Design review of a nanobody against a gammaproteobacterial glycosyltransferase

The starting design was a 114-residue nanobody (VHH), modelled against a largely helical patch on a glycosyltransferase from Gammaproteobacteria. The structures and binding effects described here were all computed, and only experiments could confirm them.

Target sequence, possibly one domain of the enzyme: MSKVSIYIPTHNRIDLLKRAIKSVFSQTYKNWELLIVNDASEDGTREYLDNLTKIDSRVKVFHNEYSLGACSSRNIAIKNATGYYITGLDDDDYFTENRIESLLSDYDSKYSFISHCHKIDNGKRVKKCLSYEGDFCLKDILNKNFVGNQVFTETDKIRSVNGFDESLPAWQDYDLWVRLTIKYGIFKKIKKYTYIMDIAHEKDRITNSAKPAKGSQIFIDKYEMYSSDRLQKNKIIKKIIDKEKISFTQILKVIDKDNFVGIIKYVSR

Starting nanobody: QVQLVESGGGLVQVGGSLRLSCVVSGSVKIILLMGWYRQAPGKRREMVADIFSLGNTDYAGSVKGRFTISRDNAKKTSYLQMNNVKPEDTGVYYCRLASLSDYWGQGTQVTVSS

The predicted pose of the binder on its target:
């Protein structure tokens, strides 16, 4: 019975946005609100969204006067959410029809958040992405992003950690998941595949040829957001050794089983 | 051994002020968050305020605007400044340190008298 807030940041992706929105309208659980933040789109998104609010009162739209970025847009939605629970949806992705009902069924307030696994839509087929499941603690998430790009939790929990850190150049999702885990403890990753991540539009744009993944480094980088980049790790390790100011997200990019104790030692001095 | 030692509790008049301190002793690998929680008799422990190592703060709605959390990294100390106290602020105040493990102090009593 509790309301679920769903937020979508969007910028110049009207066709993909329509698919994302359609997947929310198709949910088996009906007590949701949809907060869409239009980040100064120039492709007819404003007009489309304004009309949509006239059709369904569960839809709330916010228009940025100029582009503030996805992180700031997500925070606008989080600030205005009225649901007891909250979850995100990227404008180029979509839900399965049972996602919200399944997340509600799986959620327990003892968790900082829960996350489901996702499928990959490459334009030709939709496949399960190999993933982990189980309960994870702070030590786990500091070593690797076991969560992915979306969580389901209580709106008050996300607000209590001040939402996304807009100052970060990358890994804003991972940073938020870590801060939730620091404050609220363990989280659960559940082996249900209710989120569809679309890589087809990026792959088609980049690969006007039939070249293999070698020419698709942008797509590979998108999928590798859940793993450490050795080059980025080396930069962050150097900053820690030099005692430069760094964020938790930067620390998280470099921690692994081989350097964990050393990094913690330098940061704790 | 990591220990958290609270001080500054006691009796305070309604509308008055009190400052709680929590000093971390022992070897702690990393300080990620420090916080203050409170528990009135017969009630559950509730968050009052916390502060992340990078400065972000959060407050319970009942204390927002009246209480301020701060920290001194050099002294490994967090502070809770309690202003304009009310009878419902009465309870045992516990310091929390979130590191790779969670640590809690033994608590300090705050009693607001009219």
């Amino acid at each position: 019975m509790s309301k679920v807030s769903i937020y979508i940041p969007t910028h110049n992706r009207i066709d993909l946005l329509k698919r994302a929105i359609k997947s929310v309208f198709s949910q088996t659980y009906k007590n949701w609100e949809l907060l869409i933040v239009n980040d100064a789109s120039e492709d007819g998104t404003r007009e489309y969204l304004d009309n949509l609010t006239k059709i369904d009162s569960r839809v709330k739209v916010f228009h940025n006067e100029y582009s503030l970025g996805a992180c700031s847009s997500r925070n606008i939605a989080i600030k205005n959410a009225t649901g007891y629970y909250i979850t995100g949806l990227d404008d180029d992705d979509y839900f399965t029809e049972n996602r919200i009902e399944s997340l509600l069924s799986d959620y327990d307030s003892k968790y900082s958040f829960i996350s489901h696994c996702h499928k990959i839509d490459n334009g030709k087929r939709v496949k399960k992405c190999l993933s982990y499941e189980g309960d994870f603690c702070l030590k786990d998430i500091l070593n690797k992003n076991f969560v992915g790009n979306q969580v389901f939790t209580e709106t008050d929990k996300i607000r209590s950690v001040n939402g996304f850190d807009e100052s970060l150049p990358a890994w804003q999702d991972y940073d938020l998941w870590v801060r939730l885990t620091i404050k609220y403890g363990i989280f659960k990753k559940i082996k249900k595949y209710t989120y569809i991540m679309d890589i087809a539009h990026e792959k088609d744009r980049i690969t006007n040829s039939a070249k293999p993944a070698k020419g698709s480094q942008i797509f590979i980088d998108k999928y590798e957001m859940y793993s450490s980049d050795r080059l980025q790790k080396n930069k962050i390790i150097k900053k820690i050794i030099d005692k430069e100011k760094i964020s938790f997200t930067q620390i998280l990019k470099v921690i692994d089983k081989d350097n964990f104790v050393g990094i913690i030692k330098y940061v704790s001095r | 051994q990591v220990q958290l030692v609270e001080s500054g509790g006691g009796l305070v008049q309604v509308g008055g002020s009190l400052r709680l301190s929590c000093v971390v002793s022992g070897s702690v690998k990393i300080i990620l968050l420090m916080g203050w929680y409170r528990q009135a008799p017969g009630k559950r422990r509730e968050m009052v305020a916390d502060i992340f190592s990078l400065g972000n703060t959060d407050y319970a709605g009942s204390v927002k605007g009246r209480f301020t959390i701060s920290r001194d990294n050099a002294k490994k100390t967090s502070y809770l400044q309690m202003n304009n106290v009310k009878p419902e602020d009465t309870g045992v105040y516990y310091c929390r340190l979130a590191s790779l493990s969670d640590y809690w102090g033994q608590g300090t009593q705050v009693t607001v008298s009219s």

Residues are numbered sequentially along each chain, without an antibody numbering scheme. All three of the nanobody's binding loops met the target. In CDR1, Leu32 lay against the target's Leu138 and Ile182, and Leu33 against Ile182 and Lys183. In CDR2, Phe52 covered the target's Val161, Arg179 and Ile182, while Asp50 and Asp58 formed salt bridges with Lys183, and Asp58 also touched Ser160. In CDR3, Arg96 donated hydrogen bonds to the target backbone at Ile182 and Lys183, and Leu100 rested on Lys139.

Each round mutated the working design, meaning the best one found up to that point, and was compared with it.

Round 1. The mutation A98V, in CDR3, was predicted to bind better. Ala98 had only grazed the target's Ile182, whereas valine sat properly against it. Valine's two extra methyl groups probably filled a small gap beside this hydrophobic helix residue. The nanobody also moved on the target and its Arg96 lost the hydrogen bond to the Ile182 backbone, so the gain was the net result of several changes. Val98 entered the working design.

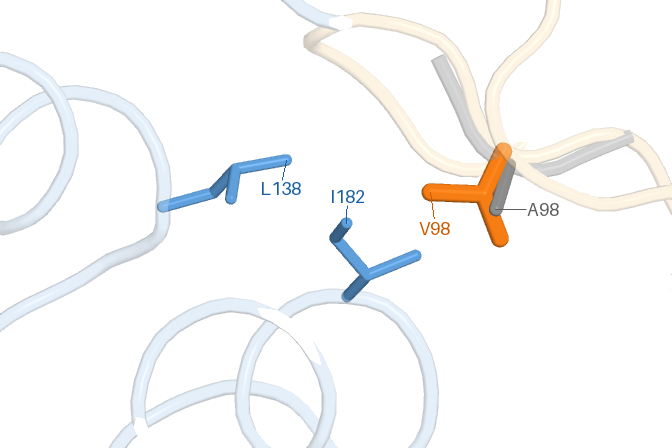
A98V beside the target's Leu138 and Ile182, with the earlier nanobody laid onto the new pose, the old side chain in gray, the new one in orange and target residues in blue. Dashes in these pictures mark polar contacts in a single prediction; the text counts only contacts that most of the models share.

Round 2. I30L, in CDR1, was predicted to be harmless, with no clear benefit. Isoleucine and leucine both leaned on the target's Tyr226, although the nanobody settled in a different position. The two side chains have the same size and similar hydrophobicity, and this contact seemed indifferent to where they branch. The working design kept Ile30.

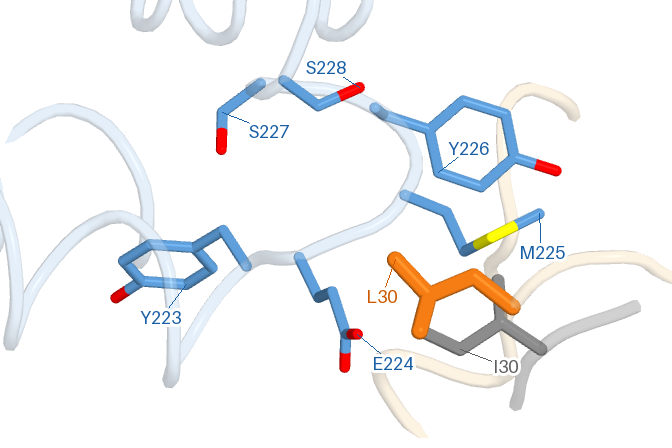
I30L near the target's Tyr223, Glu224, Met225 and Tyr226.

Round 3. Together, V28I and I30R in CDR1 were predicted to stabilize the complex. Position 28 had no consistent contact with the target as either valine or isoleucine. At position 30, arginine kept the contact with the target's Tyr226 and added Met225. Its long, flexible stem can lie along nonpolar groups while the charged tip stays in water. That made Arg30 a plausible source of the gain, but this round could not separate the two mutations. Both were carried forward.

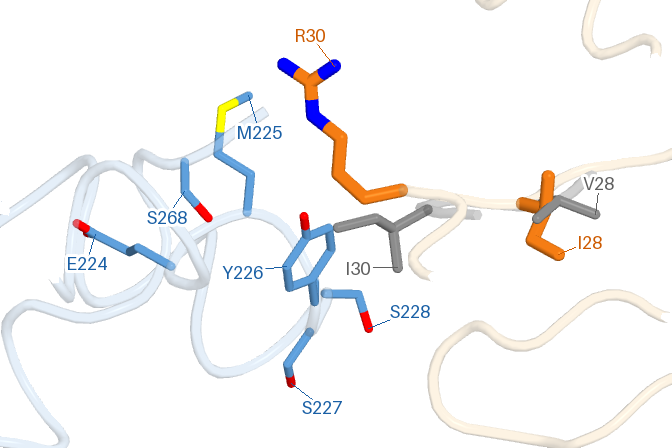
V28I and I30R, shown with the target's Glu224, Met225 and Tyr226.

Round 4. With R30W, the nanobody was predicted to bind far worse. Arginine had lain along the target's Met225 and Tyr226, but tryptophan found no lasting contact. The whole nanobody moved, separating its Leu54 from the target's Lys222 and its Leu100 from Tyr226. A broad, rigid indole may have been unable to follow a surface that slimmer side chains could reach. Arg30 stayed.

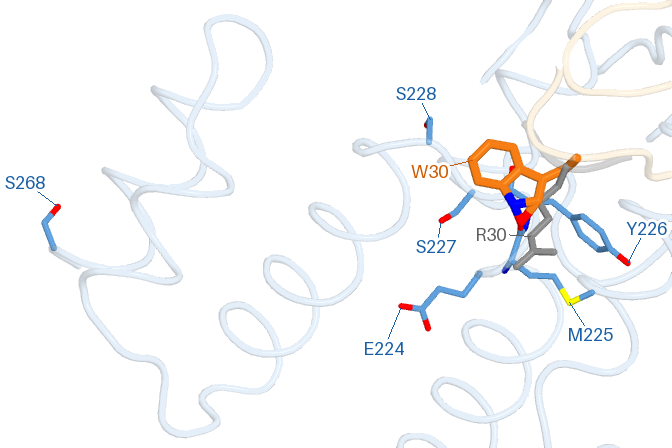
R30W and the target stretch from Glu224 to Ser228.

Round 5. V98M, in CDR3, was predicted to destabilize the complex severely. Methionine kept valine's contact with the target's Ile182 and also reached Leu138, so the contacts alone did not explain the result. The longer chain may have crowded the site, or paid more to be held still. Taken with alanine's weaker showing, this suggested a space suited to something about the size of valine, which was retained.

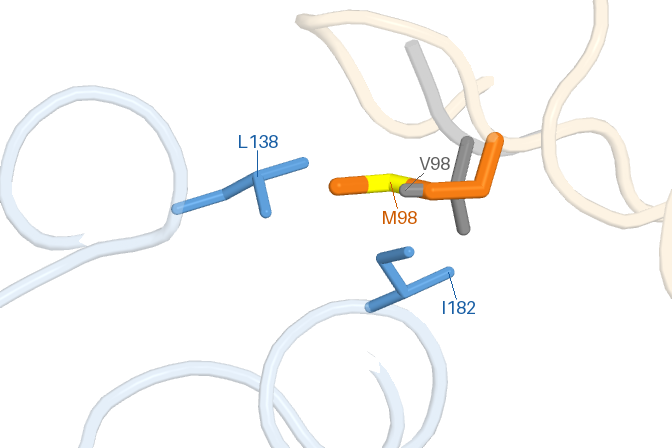
V98M next to the target's Leu138 and Ile182.

Round 6. The CDR2 mutation F52L was predicted to bind worse. The phenyl ring had spanned the target's Val161, Arg179 and Ile182, while leucine lost Val161 and only brushed the other two. Leucine is also hydrophobic, so the likely shortfall was in reach and in the flat face that a ring offers to neighbouring side chains. The working design kept Phe52.

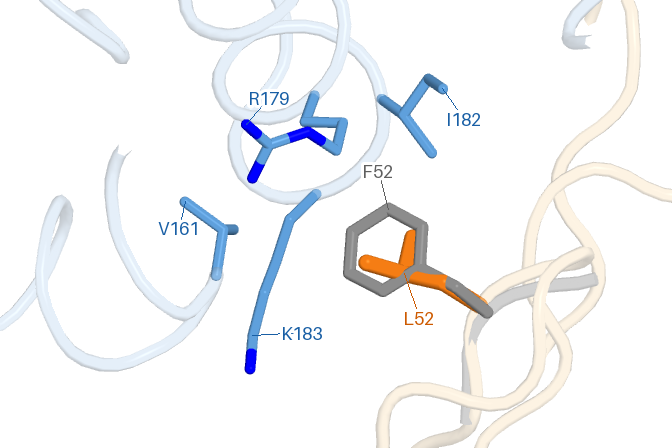
F52L among the target's Val161, Arg179, Ile182 and Lys183.

Round 7. L33F, in CDR1, was predicted to be very harmful. Leu33 had fitted against the target's Ile182 and Lys183, and with phenylalanine the nanobody could no longer be placed reliably, leaving no new contacts to interpret. One reasonable inference was that the ring did not fit a closely shaped space at the centre of the interface. The mutation was dropped.

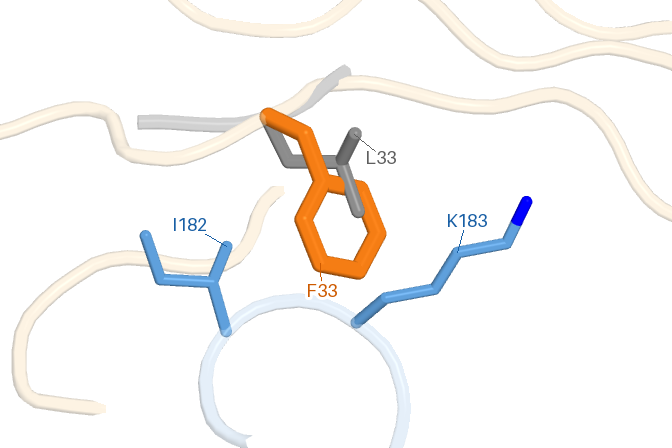
L33F, laid onto the earlier design's pose, by the target's Ile182 and Lys183.

Round 8. A large loss of binding was predicted for R96D, in CDR3. Arg96 had donated a hydrogen bond to the backbone of the target's Lys183, and the variant had no dependable binding position. Aspartate is much shorter and cannot normally donate to a backbone carbonyl. It also added negative charge to a face already carrying the nanobody's Asp50 and Asp58, which may have contributed. Arg96 remained.

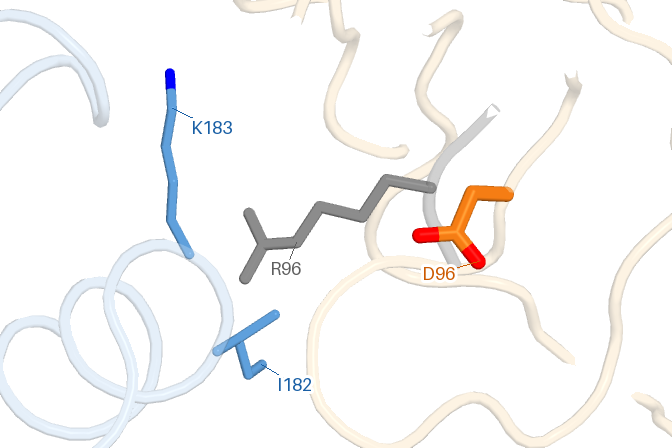
R96D with the target's Ile182 and Lys183.

Round 9. L54F, in CDR2, was predicted to bind better. Leucine had touched only the target's Lys222, whereas phenylalanine also reached Arg179 and Tyr223. An aromatic ring suits such neighbours, since it can lie against a tyrosine ring and along the stems of lysine and arginine. Elsewhere, the nanobody's Arg30 gained a hydrogen bond to the backbone of the target's Glu224. The broader contact at position 54 was the likeliest explanation, and Phe54 joined the working design.

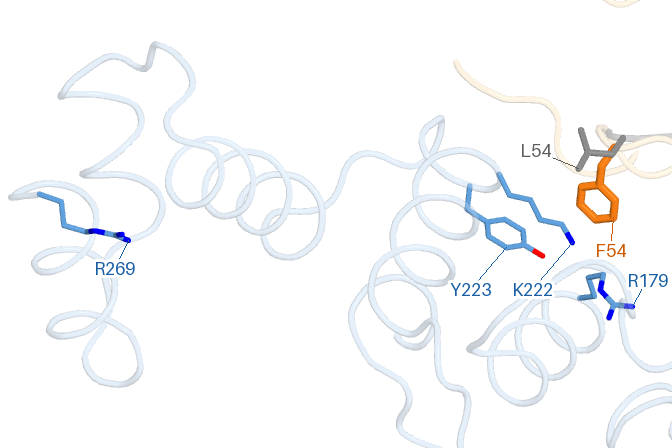
L54F with the target's Arg179, Lys222 and Tyr223.

Round 10. D58L, also in CDR2, was predicted to destabilize the complex greatly. Leucine kept the contact with the target's Ser160 and added Val161 and Asn162, but could not replace aspartate's salt bridge to Lys183. The nanobody's Leu33 and Asp50 also lost their packing against that lysine, and Arg30 lost its hydrogen bond to Glu224, although Leu32 gained contact with the target's Leu138. Asp58 may therefore have held Lys183 in place for its neighbours, a role that extra nonpolar contact did not make up for. The aspartate was kept.

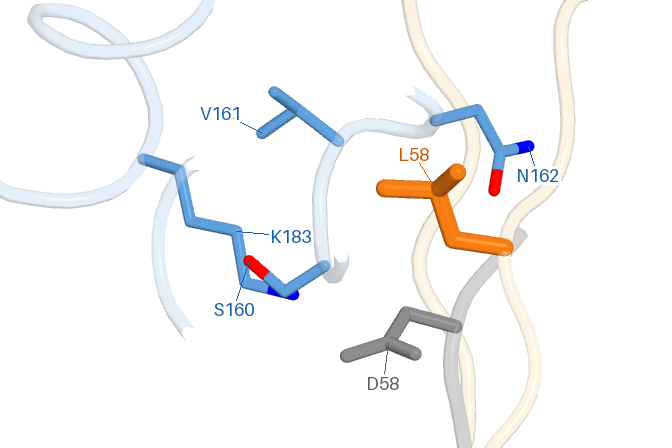
D58L near the target's Ser160, Val161, Asn162 and Lys183.

Round 11. For N56S, in CDR2, the prediction was essentially unchanged binding. Serine preserved asparagine's hydrogen bond to Asn162, in a target loop, so either small polar side chain appeared to serve. The nanobody's Arg30 lost its hydrogen bond to the Glu224 backbone at no evident cost, which suggested that this bond was not essential. The working design continued with Asn56.

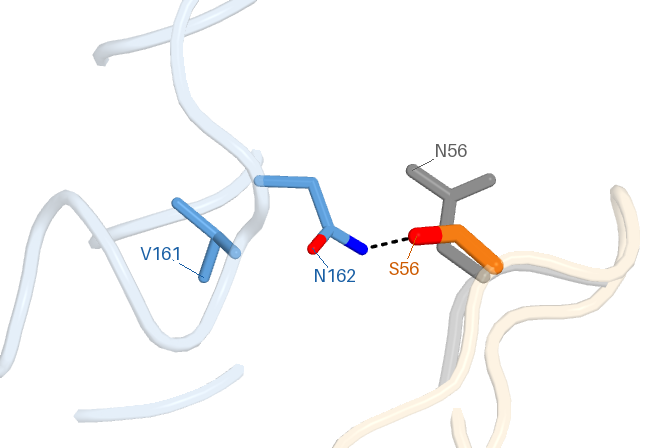
N56S beside the target's Val161 and Asn162.

Round 12. The F52V variant was predicted to bind much worse. Where phenylalanine had covered the target's Val161, Arg179 and Ile182, valine made no sustained contact at all. The nanobody's Asp50 also lost its packing against Lys183, and Arg30 its bond to Glu224. Across phenylalanine, leucine and valine, predicted binding fell as the side chain shrank, consistent with a growing void at this CDR2 position. Phe52 stayed in place.

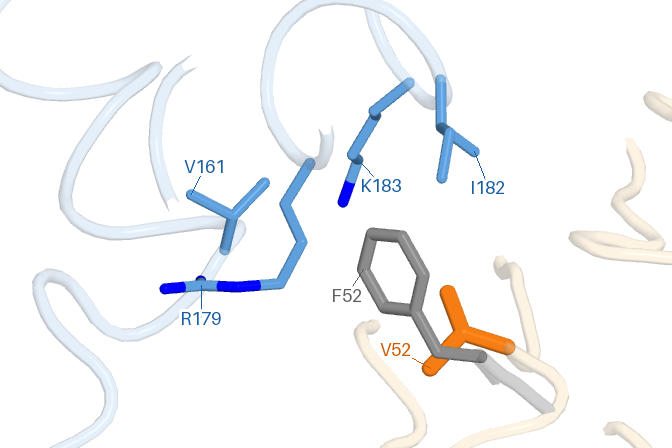
F52V and the target's Val161, Arg179, Ile182 and Lys183.

Round 13. R30L, in CDR1, was predicted to be harmful. In the working design, Arg30 now lay against the target's Glu224 and hydrogen-bonded to its backbone. Leucine gave up both interactions and settled on Met225 and Tyr226. Since the hydrogen bond had seemed dispensable in round 11, arginine's advantage may have come from its reach, or from its positive charge near the glutamate. This comparison supported Arg30 in its own right, and it was retained.

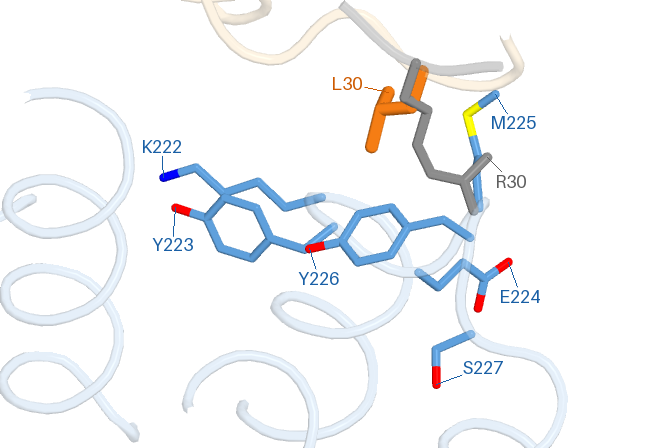
R30L along the target stretch from Lys222 to Ser227.

Round 14. Far worse binding was predicted for L33R, in CDR1. Leucine's fit against the target's Ile182 and Lys183 gave way to a complex that could not be modelled with confidence. Arginine would have put a long, positively charged side chain beside a hydrophobic residue and a lysine. Both shape and charge were probably unsuitable, and the working design kept Leu33.

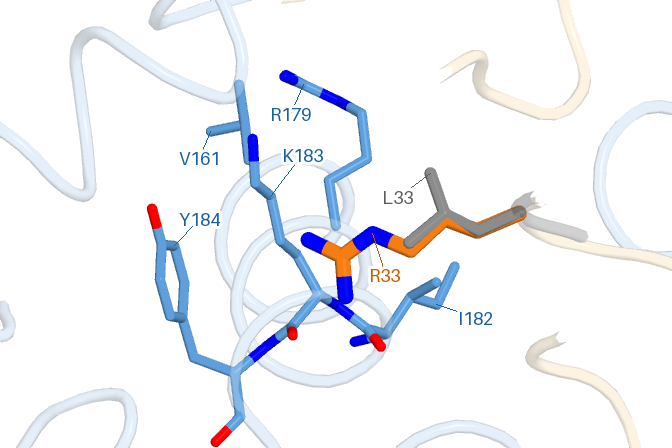
L33R, laid onto the earlier design's pose, near the target's Arg179, Ile182 and Lys183.

Round 15. The pair L33I and R96H, in CDR1 and CDR3, was predicted to destabilize the complex sharply. Leu33 had contacted the target's Ile182 and Lys183, and Arg96 had bonded to the Lys183 backbone, but no trustworthy arrangement emerged for the variant. Isoleucine branches closer to the backbone than leucine, and histidine lacks arginine's reach and is mostly uncharged. Either mutation or both could have been responsible, and neither was adopted.

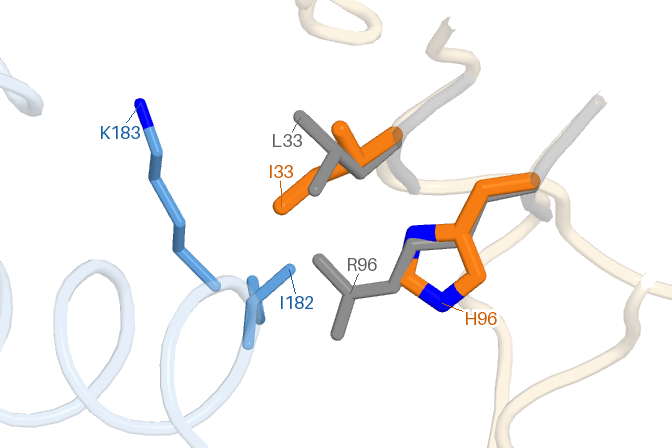
L33I and R96H, laid onto the earlier design's pose, with the target's Ile182 and Lys183.

The best design overall was the one from round 9, carrying V28I, I30R, L54F and A98V. It was predicted to bind far better than the starting nanobody, and its interface was modelled with confidence.

Final nanobody: QVQLVESGGGLVQVGGSLRLSCVVSGSIKRILLMGWYRQAPGKRREMVADIFSFGNTDYAGSVKGRFTISRDNAKKTSYLQMNNVKPEDTGVYYCRLVSLSDYWGQGTQVTVSS

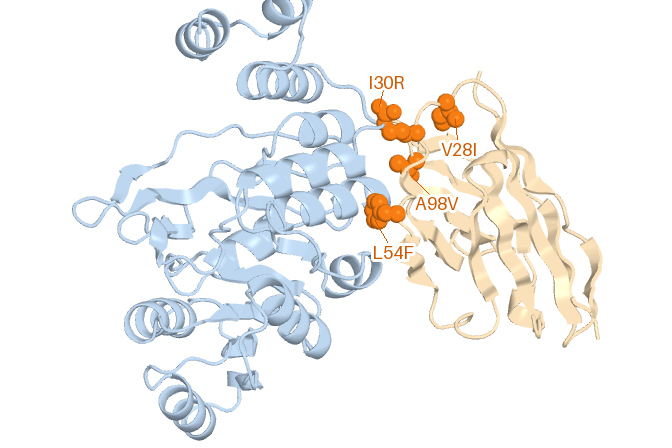
The whole final complex, with the target in pale blue, the nanobody in pale orange and the side chains that differ from the start as orange spheres.

The predictions favored a binder built around the target's helical Ile182 and Lys183. Ile182 was best served by closely fitted hydrophobic side chains: leucine at 33, phenylalanine at 52 and valine at 98. Lys183 was met by Asp50 and Asp58 at its charged side chain and by Arg96 at its backbone. Asp50, like the nanobody's Leu32 and Leu100, was never varied, so its importance rested on contacts alone. Farther out, the predictions favored an aromatic ring at 54 against the target's Arg179, Lys222 and Tyr223, arginine at 30 near Glu224, and asparagine or serine at 56 for Asn162. Ile28 was never tested alone.

The changes predicted to do harm, and so the ones to avoid, were shrinking Phe52, putting a ring or a positive charge at 33, lengthening Val98 to methionine, replacing Arg30 with tryptophan or leucine, making position 96 acidic, and trading the Asp58 salt bridge for hydrophobic contact. Touching more target residues did not by itself improve predicted binding, and added bulk appeared to help only where its shape and chemistry matched the surface.